The target is a bacterial protein of the tautomerase family, possibly a single domain of it. The site is a largely helical surface, engaged here by an antibody Fv.

Target sequence: MPTAAIEIRRKYSREEETALIDAVQAAMIAALKVPHCTTMIRLFVHEPHRFVGPPDKGDQYTLVSIDCFIGRSVETKRALYQAIVQNLGLCGVPADHIKVVMREAPRENWAIRGGIPASDVALEYDVNI

Starting Fv: VH: QVQLVQSGAEVKKPGSSVKVSCKASGYTFSFYLDSWVRQAPGQGLEYLGIIRPLFDSTNYNEKFKGRVTITADKSTSTAYMELSSLRSEDTAVYYCARIIYSFRNYLPKEFVWGQGTMVTVSS VL: DVVMTQSPLSLPVTLGQPASISCRSSQSLLNAYGYNLLYWFQQRPGQSPRRLIYEASNRDSGVPDRFSGSGSGTDFTLKISRVEAEDVGVYYCMQLLELPHTFGQGTKLEIK

Here is the predicted structure of the unmutated complex.
Amino acid sequence: MPTAAIEIRRKYSREEETALIDAVQAAMIAALKVPHCTTMIRLFVHEPHRFVGPPDKGDQYTLVSIDCFIGRSVETKRALYQAIVQNLGLCGVPADHIKVVMREAPRENWAIRGGIPASDVALEYDVNI
Amino acid sequence: QVQLVQSGAEVKKPGSSVKVSCKASGYTFSFYLDSWVRQAPGQGLEYLGIIRPLFDSTNYNEKFKGRVTITADKSTSTAYMELSSLRSEDTAVYYCARIIYSFRNYLPKEFVWGQGTMVTVSS
Amino acid sequence: DVVMTQSPLSLPVTLGQPASISCRSSQSLLNAYGYNLLYWFQQRPGQSPRRLIYEASNRDSGVPDRFSGSGSGTDFTLKISRVEAEDVGVYYCMQLLELPHTFGQGTKLEIK
């Protein structure tokens, strides 16, 4: 059950926000090889003074935080990061304005389906890729 | 079937500006880039810039930055390219091209060229 | 910027003979999904360019099967198995991996 949070400091229209969300979701589905229905994307829009990026980056600075199960290879992670940067680039976000952070947890640290540890549930996809 | 129709040929004096329009028809969509490219007589293709109309964001060839302005009107599906401070070496055919992307894999699905607009800069 | 280099720049060919055009990029054109974002265009005299090959090797709709594309990463080739009179024009490779989108110099194909 991979999830992502997108944090931005620039106001976008509703259509633009949807495109940013769709861009990250598509990257996760493609690189992690998971069903569309298993991803969750959240968008957080900060006032600029509440999200301070590096001094040399503009208002399009974007943080993508990903939570997923342990088990993906470095190669899969590399593909994921590059897919996120590529897809957000098509939305006009400069590559050097994108930071991706991945956090991995064992399946038992996730509760799904009304409080069932994910370690107790058969997955529709392969985590060890 | 996307079609791009550009505005007509123009003859301009040095130092003036030209604004070329590019209207898309026969298609409604949400994710594309409009690219502007020119071709001087007997020469190759030269990138001027692009616009992402959804995001109203642009990228310009540094050679033309400061002289070129690309805009879009999403309500009419029309992009515009304005080139200022014209010189004789700006005489060229100016093309718009639309790159339409798939939301599924973010690959270019279609690449459509306009018919071109001849801009002649002469004293 | 990604530099695209075509060779040859001039290609005189006898009707019915094969033709081959090389395109090299200054960096890999593979995207994160494993596709080569390399495209071939044909520009007939007095016309707008039209796409022939997408993603290095796929023929566009309506393109004759005598046209083929190959290559990966940085080295790409457009081949015409049997040149016909209607093939006269200029051929461009173009990368869509990074902005600015860049073109090769063009290869002018002529019947000798």

All structures and effects on binding described here are computed predictions, not laboratory measurements. Numbering runs sequentially along each chain. Binder residues are marked heavy or light, and unmarked residues belong to the target.

At the start, heavy F31, R52, Y101 and Y106 gather around the target's L90, while heavy F55 lies against Y12, E16, A19 and C91. The first light-chain loop covers A30, Q82, A83, Q86 and N87. Each variant is compared with the incumbent, the best design so far.

## Variant 1: heavy R52H and F55L

For heavy R52H with F55L, the model expects binding to fall. In CDR-H2, the arginine hydrogen-bonds to the backbone of G89 and L90, and the phenylalanine spans Y12, E16, A19 and C91. The shorter replacements may lack that reach, but the variant cannot be placed reliably, and neither mutation can be blamed alone.

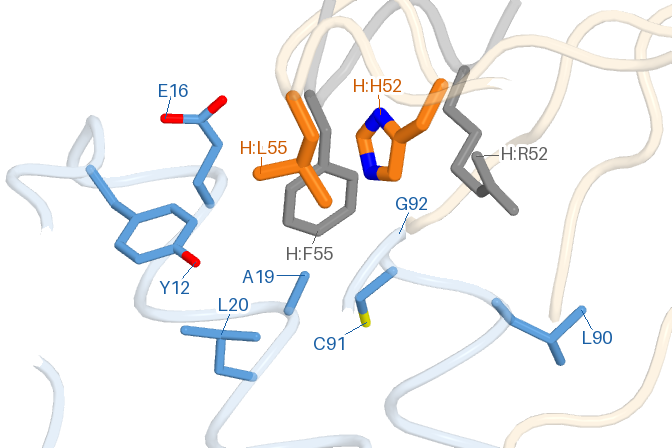
Heavy R52H and F55L near target Y12, E16, L90 and C91, with old side chains gray, new ones orange and target residues blue. Here and below, any dashes link polar atoms that lie close in one sampled model; the description keeps to bonds found in a majority of the models.

## Variant 2: heavy F31A

The heavy F31A change seems to hurt predicted binding. The CDR-H1 ring rests on L90 and C91, a nonpolar patch that a methyl group probably cannot cover. The alanine variant has no dependable pose to confirm this.

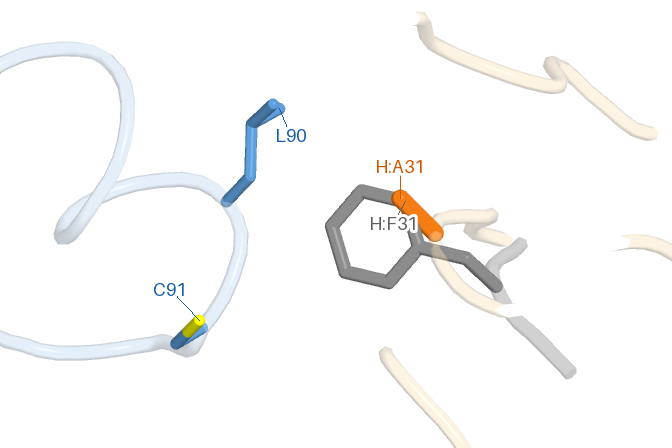
Heavy F31A beside target L90 and C91.

## Variant 3: heavy F55Y

The heavy F55Y variant is predicted to be a weaker binder than the incumbent. Its placement is uncertain, but the added hydroxyl may crowd the space among Y12, E16, A19 and C91, or be buried there without a partner.

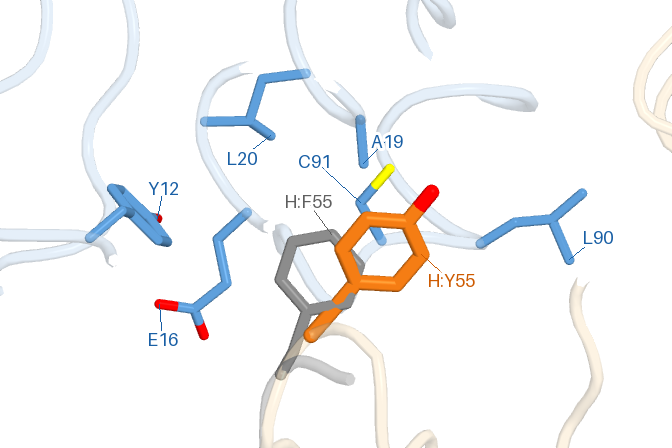
Heavy F55Y laid onto the earlier pose, among target Y12, E16, A19 and C91.

## Variant 4: heavy Y106R

The binder is altered by heavy Y106R, and its modelled grip stays about as it was. The CDR-H3 tyrosine hydrogen-bonds to the A23 backbone and touches A23, A26, N87 and L90. Arginine keeps only L90, and light Y33 loses Q86. Heavy F103 meanwhile settles against A19, D22 and A23, which may compensate.

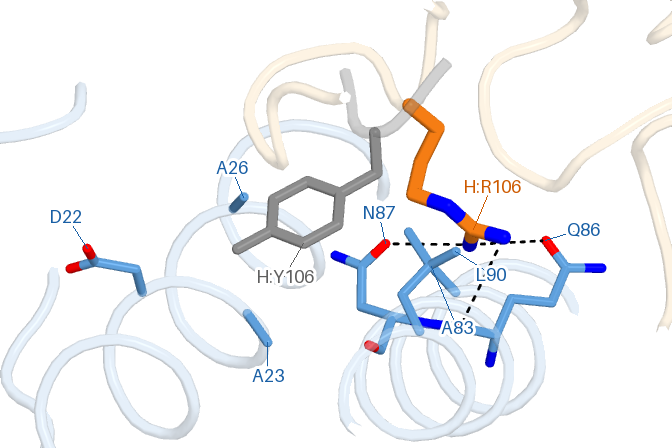
Heavy Y106R near target A23, A26, N87 and L90.

## Variant 5: heavy Y106I

With heavy Y106I, predicted binding roughly stays put. Isoleucine retains only the contact with N87, and light Y33 again leaves Q86. Tyrosine's hydrogen bond and broader packing apparently bring little net benefit. The starting design remains the incumbent.

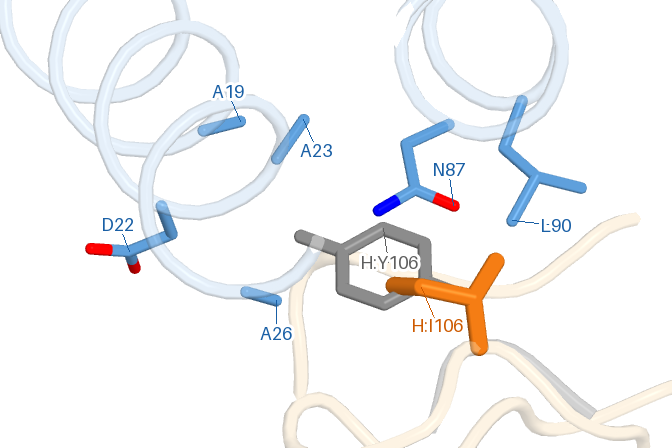
Heavy Y106I near target A23, N87 and L90.

## Variant 6: heavy Y106F

Carrying heavy Y106F, the binder forms a stronger predicted interaction than the incumbent. The ring gives up the hydrogen bond and A26, keeps A23, N87 and L90, and adds D22 and C91. Light A32 and Y33 lose contacts with the target's Q86. Burying a hydroxyl means stripping away its water, so a plain ring may fit here at lower cost. The mutation is carried forward.

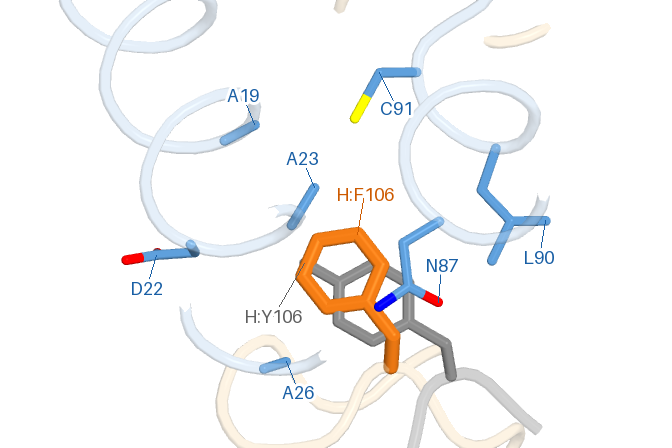
Heavy Y106F among target D22, A23, N87, L90 and C91.

## Variant 7: heavy R52K

For heavy R52K, the model expects binding to drop. Lysine preserves the charge and the hydrogen bond to G89, but loses the bond to L90 and the packing against C91 and G92. Light A32 regains its bond to Q86. Arginine's broad, flat guanidinium probably suits these backbone carbonyls better than a single amine does.

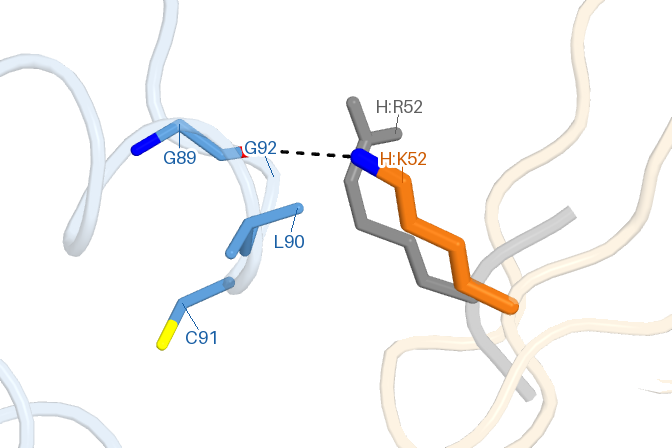
Heavy R52K beside target G89, L90, C91 and G92.

## Variant 8: heavy F55Y

On the new incumbent, the heavy F55Y change seems to hurt predicted binding badly. Phenylalanine here touches L20 as well as its earlier partners, whereas the tyrosine variant yields no trustworthy pose. The repeated loss suggests a niche that tolerates a hydroxyl poorly.

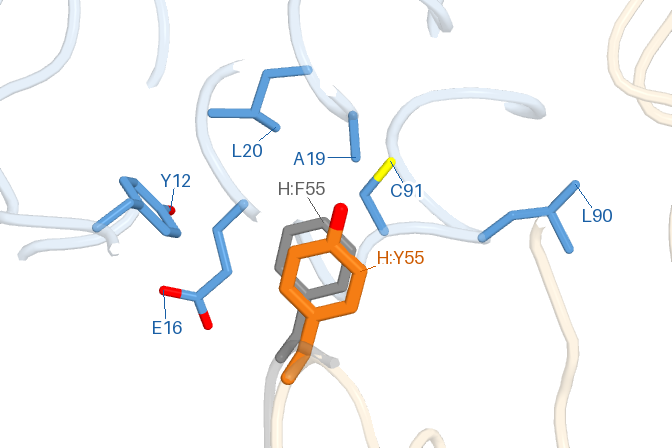
Heavy F55Y among target Y12, E16, A19, L20 and C91.

## Variant 9: heavy F31L

The heavy F31L variant is computed to bind more weakly than the incumbent. Leucine still meets L90, and heavy F106 gains A26, so the contacts do not explain the loss. A flat ring may simply cover L90 better than a branched chain.

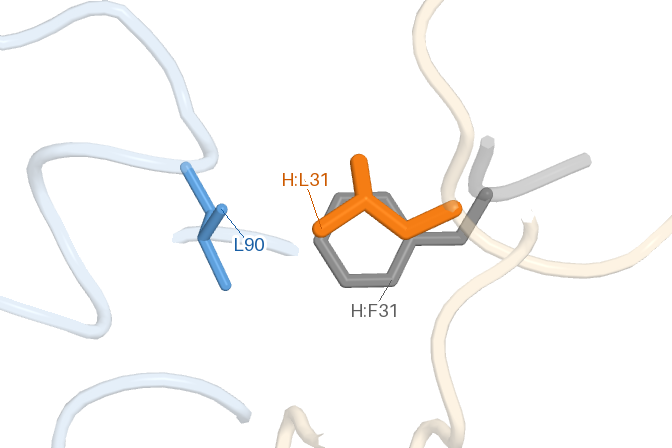
Heavy F31L beside target L90.

## Variant 10: light Y33R

The binder is altered by light Y33R, and its predicted grip loosens sharply. The CDR-L1 tyrosine lies against A30, and with arginine the complex cannot be modelled with confidence. A flexible, charged side chain is plausibly a poor substitute on this small nonpolar surface.

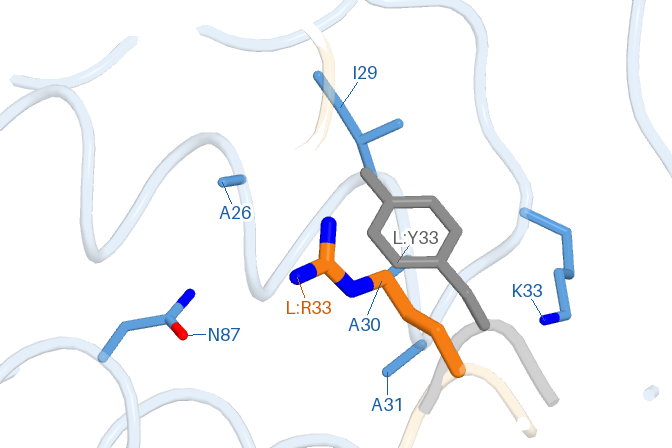
Light Y33R laid onto the earlier pose, near target A26, A30, K33 and N87.

## Variant 11: heavy N105T

With heavy N105T, predicted binding goes up. Both side chains only graze A26, leaving the gain unexplained by contacts. Threonine's branched side chain might steady CDR-H3. The mutation joins heavy Y106F in the incumbent.

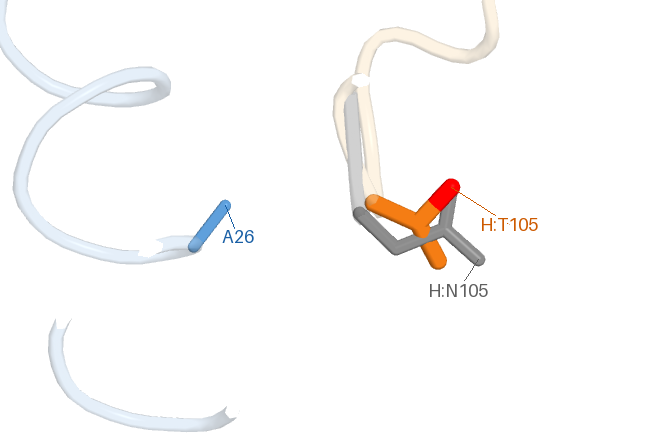
Heavy N105T beside target A26.

## Variant 12: heavy F55L and light Y33F

Carrying heavy F55L and light Y33F, the binder is expected to interact far more weakly than the incumbent. One mutation removes the ring lying on E16, A19 and C91, and the other takes the hydroxyl from the ring at A30. No reliable pose emerges, and their effects cannot be separated.

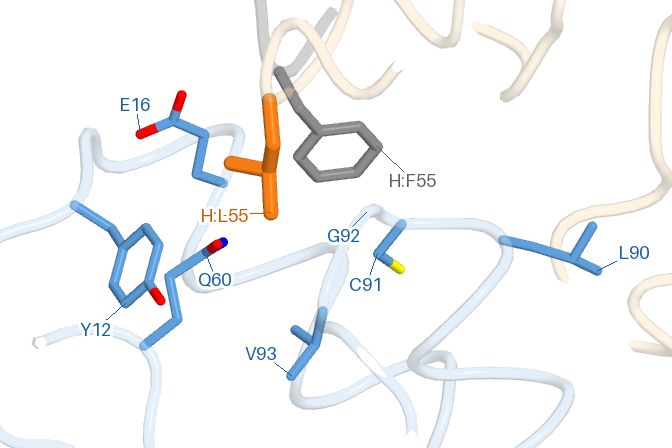
Heavy F55L near target Y12, E16, L90 and C91.

## Variant 13: heavy S57N

For heavy S57N, the model expects binding to fall steeply. The CDR-H2 serine only brushes G92, and asparagine brushes C91 as well. Heavy R52 and F106 both lose their packing against the target's C91, while light A32 shifts from A30 to A83 and light Y33 gains a hydrogen bond to N87. A larger polar group may disturb the fit around C91.

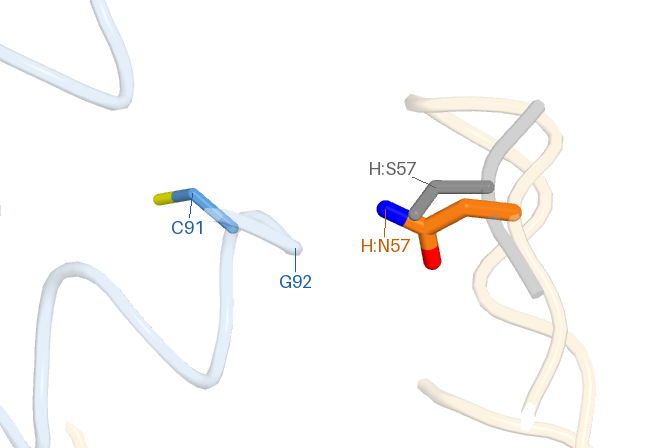
Heavy S57N beside target C91 and G92.

## Variant 14: heavy F106Y

The heavy F106Y change seems to hurt greatly in the prediction. The restored tyrosine hydrogen-bonds to the backbone of A19 and A23 and keeps most of the packing, but loses C91. As in variant 6, polar bonds apparently fail to repay the cost of accommodating the hydroxyl.

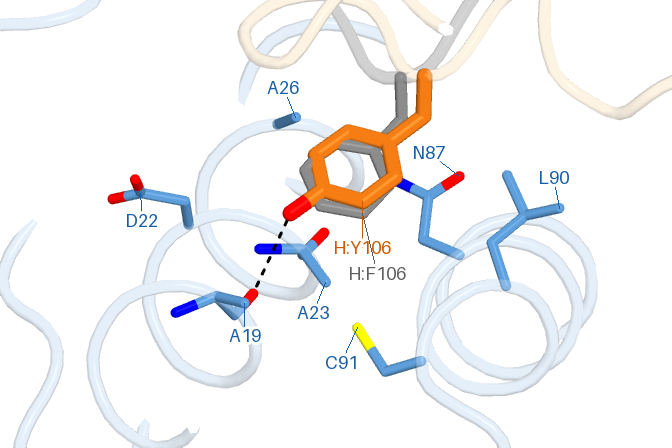
Heavy F106Y among target A19, A23, L90 and C91.

## Variant 15: heavy S57I and F103K

The variant with heavy S57I and F103K is predicted to be a far stronger binder than the incumbent. Isoleucine packs against C91, where serine only skimmed G92. Lysine exchanges phenylalanine's contact with A19 for a salt bridge to D22.

Elsewhere, heavy F31 gains C91, and heavy F55 adds L20 and a backbone hydrogen bond to E16. Heavy R52 keeps only its bond to L90. Both the nonpolar cover and the charge pairing could help, but neither mutation is tested alone. Both are kept.

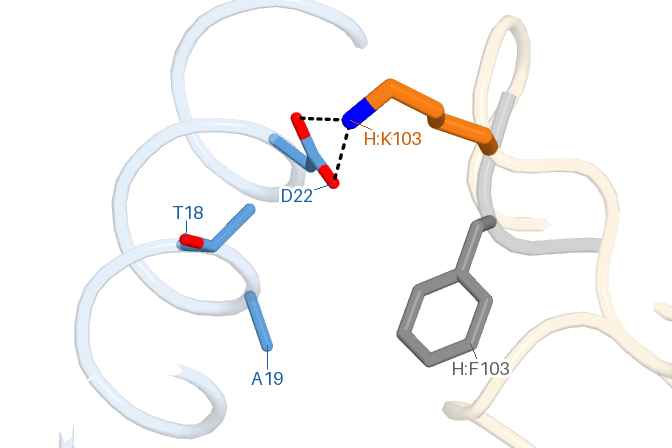
Heavy F103K near target T18, A19 and D22.

## The resulting design

The best design overall carries heavy S57I, F103K, N105T and Y106F. It is predicted to bind far better than the start, with a confidently modelled interface.

Final Fv: VH: QVQLVQSGAEVKKPGSSVKVSCKASGYTFSFYLDSWVRQAPGQGLEYLGIIRPLFDITNYNEKFKGRVTITADKSTSTAYMELSSLRSEDTAVYYCARIIYSKRTFLPKEFVWGQGTMVTVSS VL: DVVMTQSPLSLPVTLGQPASISCRSSQSLLNAYGYNLLYWFQQRPGQSPRRLIYEASNRDSGVPDRFSGSGSGTDFTLKISRVEAEDVGVYYCMQLLELPHTFGQGTKLEIK

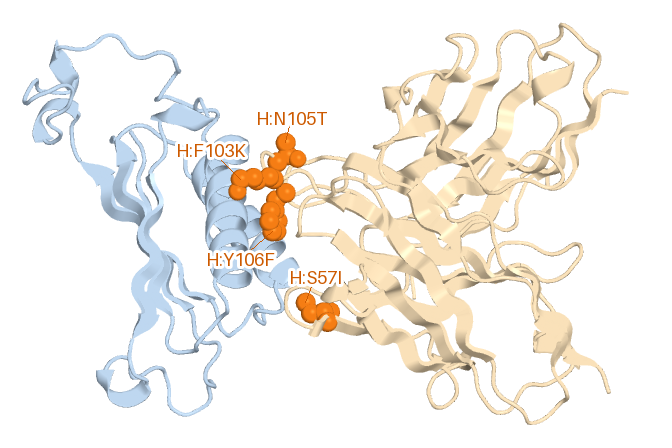
The whole final complex, with the target pale blue, the binder pale orange and side chains that differ from the start as orange spheres.

The predictions favor a largely nonpolar collar around L90 and C91, built from phenylalanines at heavy 31, 55 and 106. They prefer arginine at heavy 52, bonded to the L90 backbone, and tyrosine at light 33, against A30 and N87. Threonine is favored at heavy 105 despite scant contact. Isoleucine at heavy 57 and lysine at heavy 103, facing C91 and D22 respectively, are supported as a pair.

The predictions argue against hydroxyls on the rings at heavy 55 and 106, smaller aliphatic side chains at heavy 31, lysine at heavy 52, asparagine at heavy 57 and arginine at light 33. At the core of this site, they favor close nonpolar fit over additional hydrogen bonds.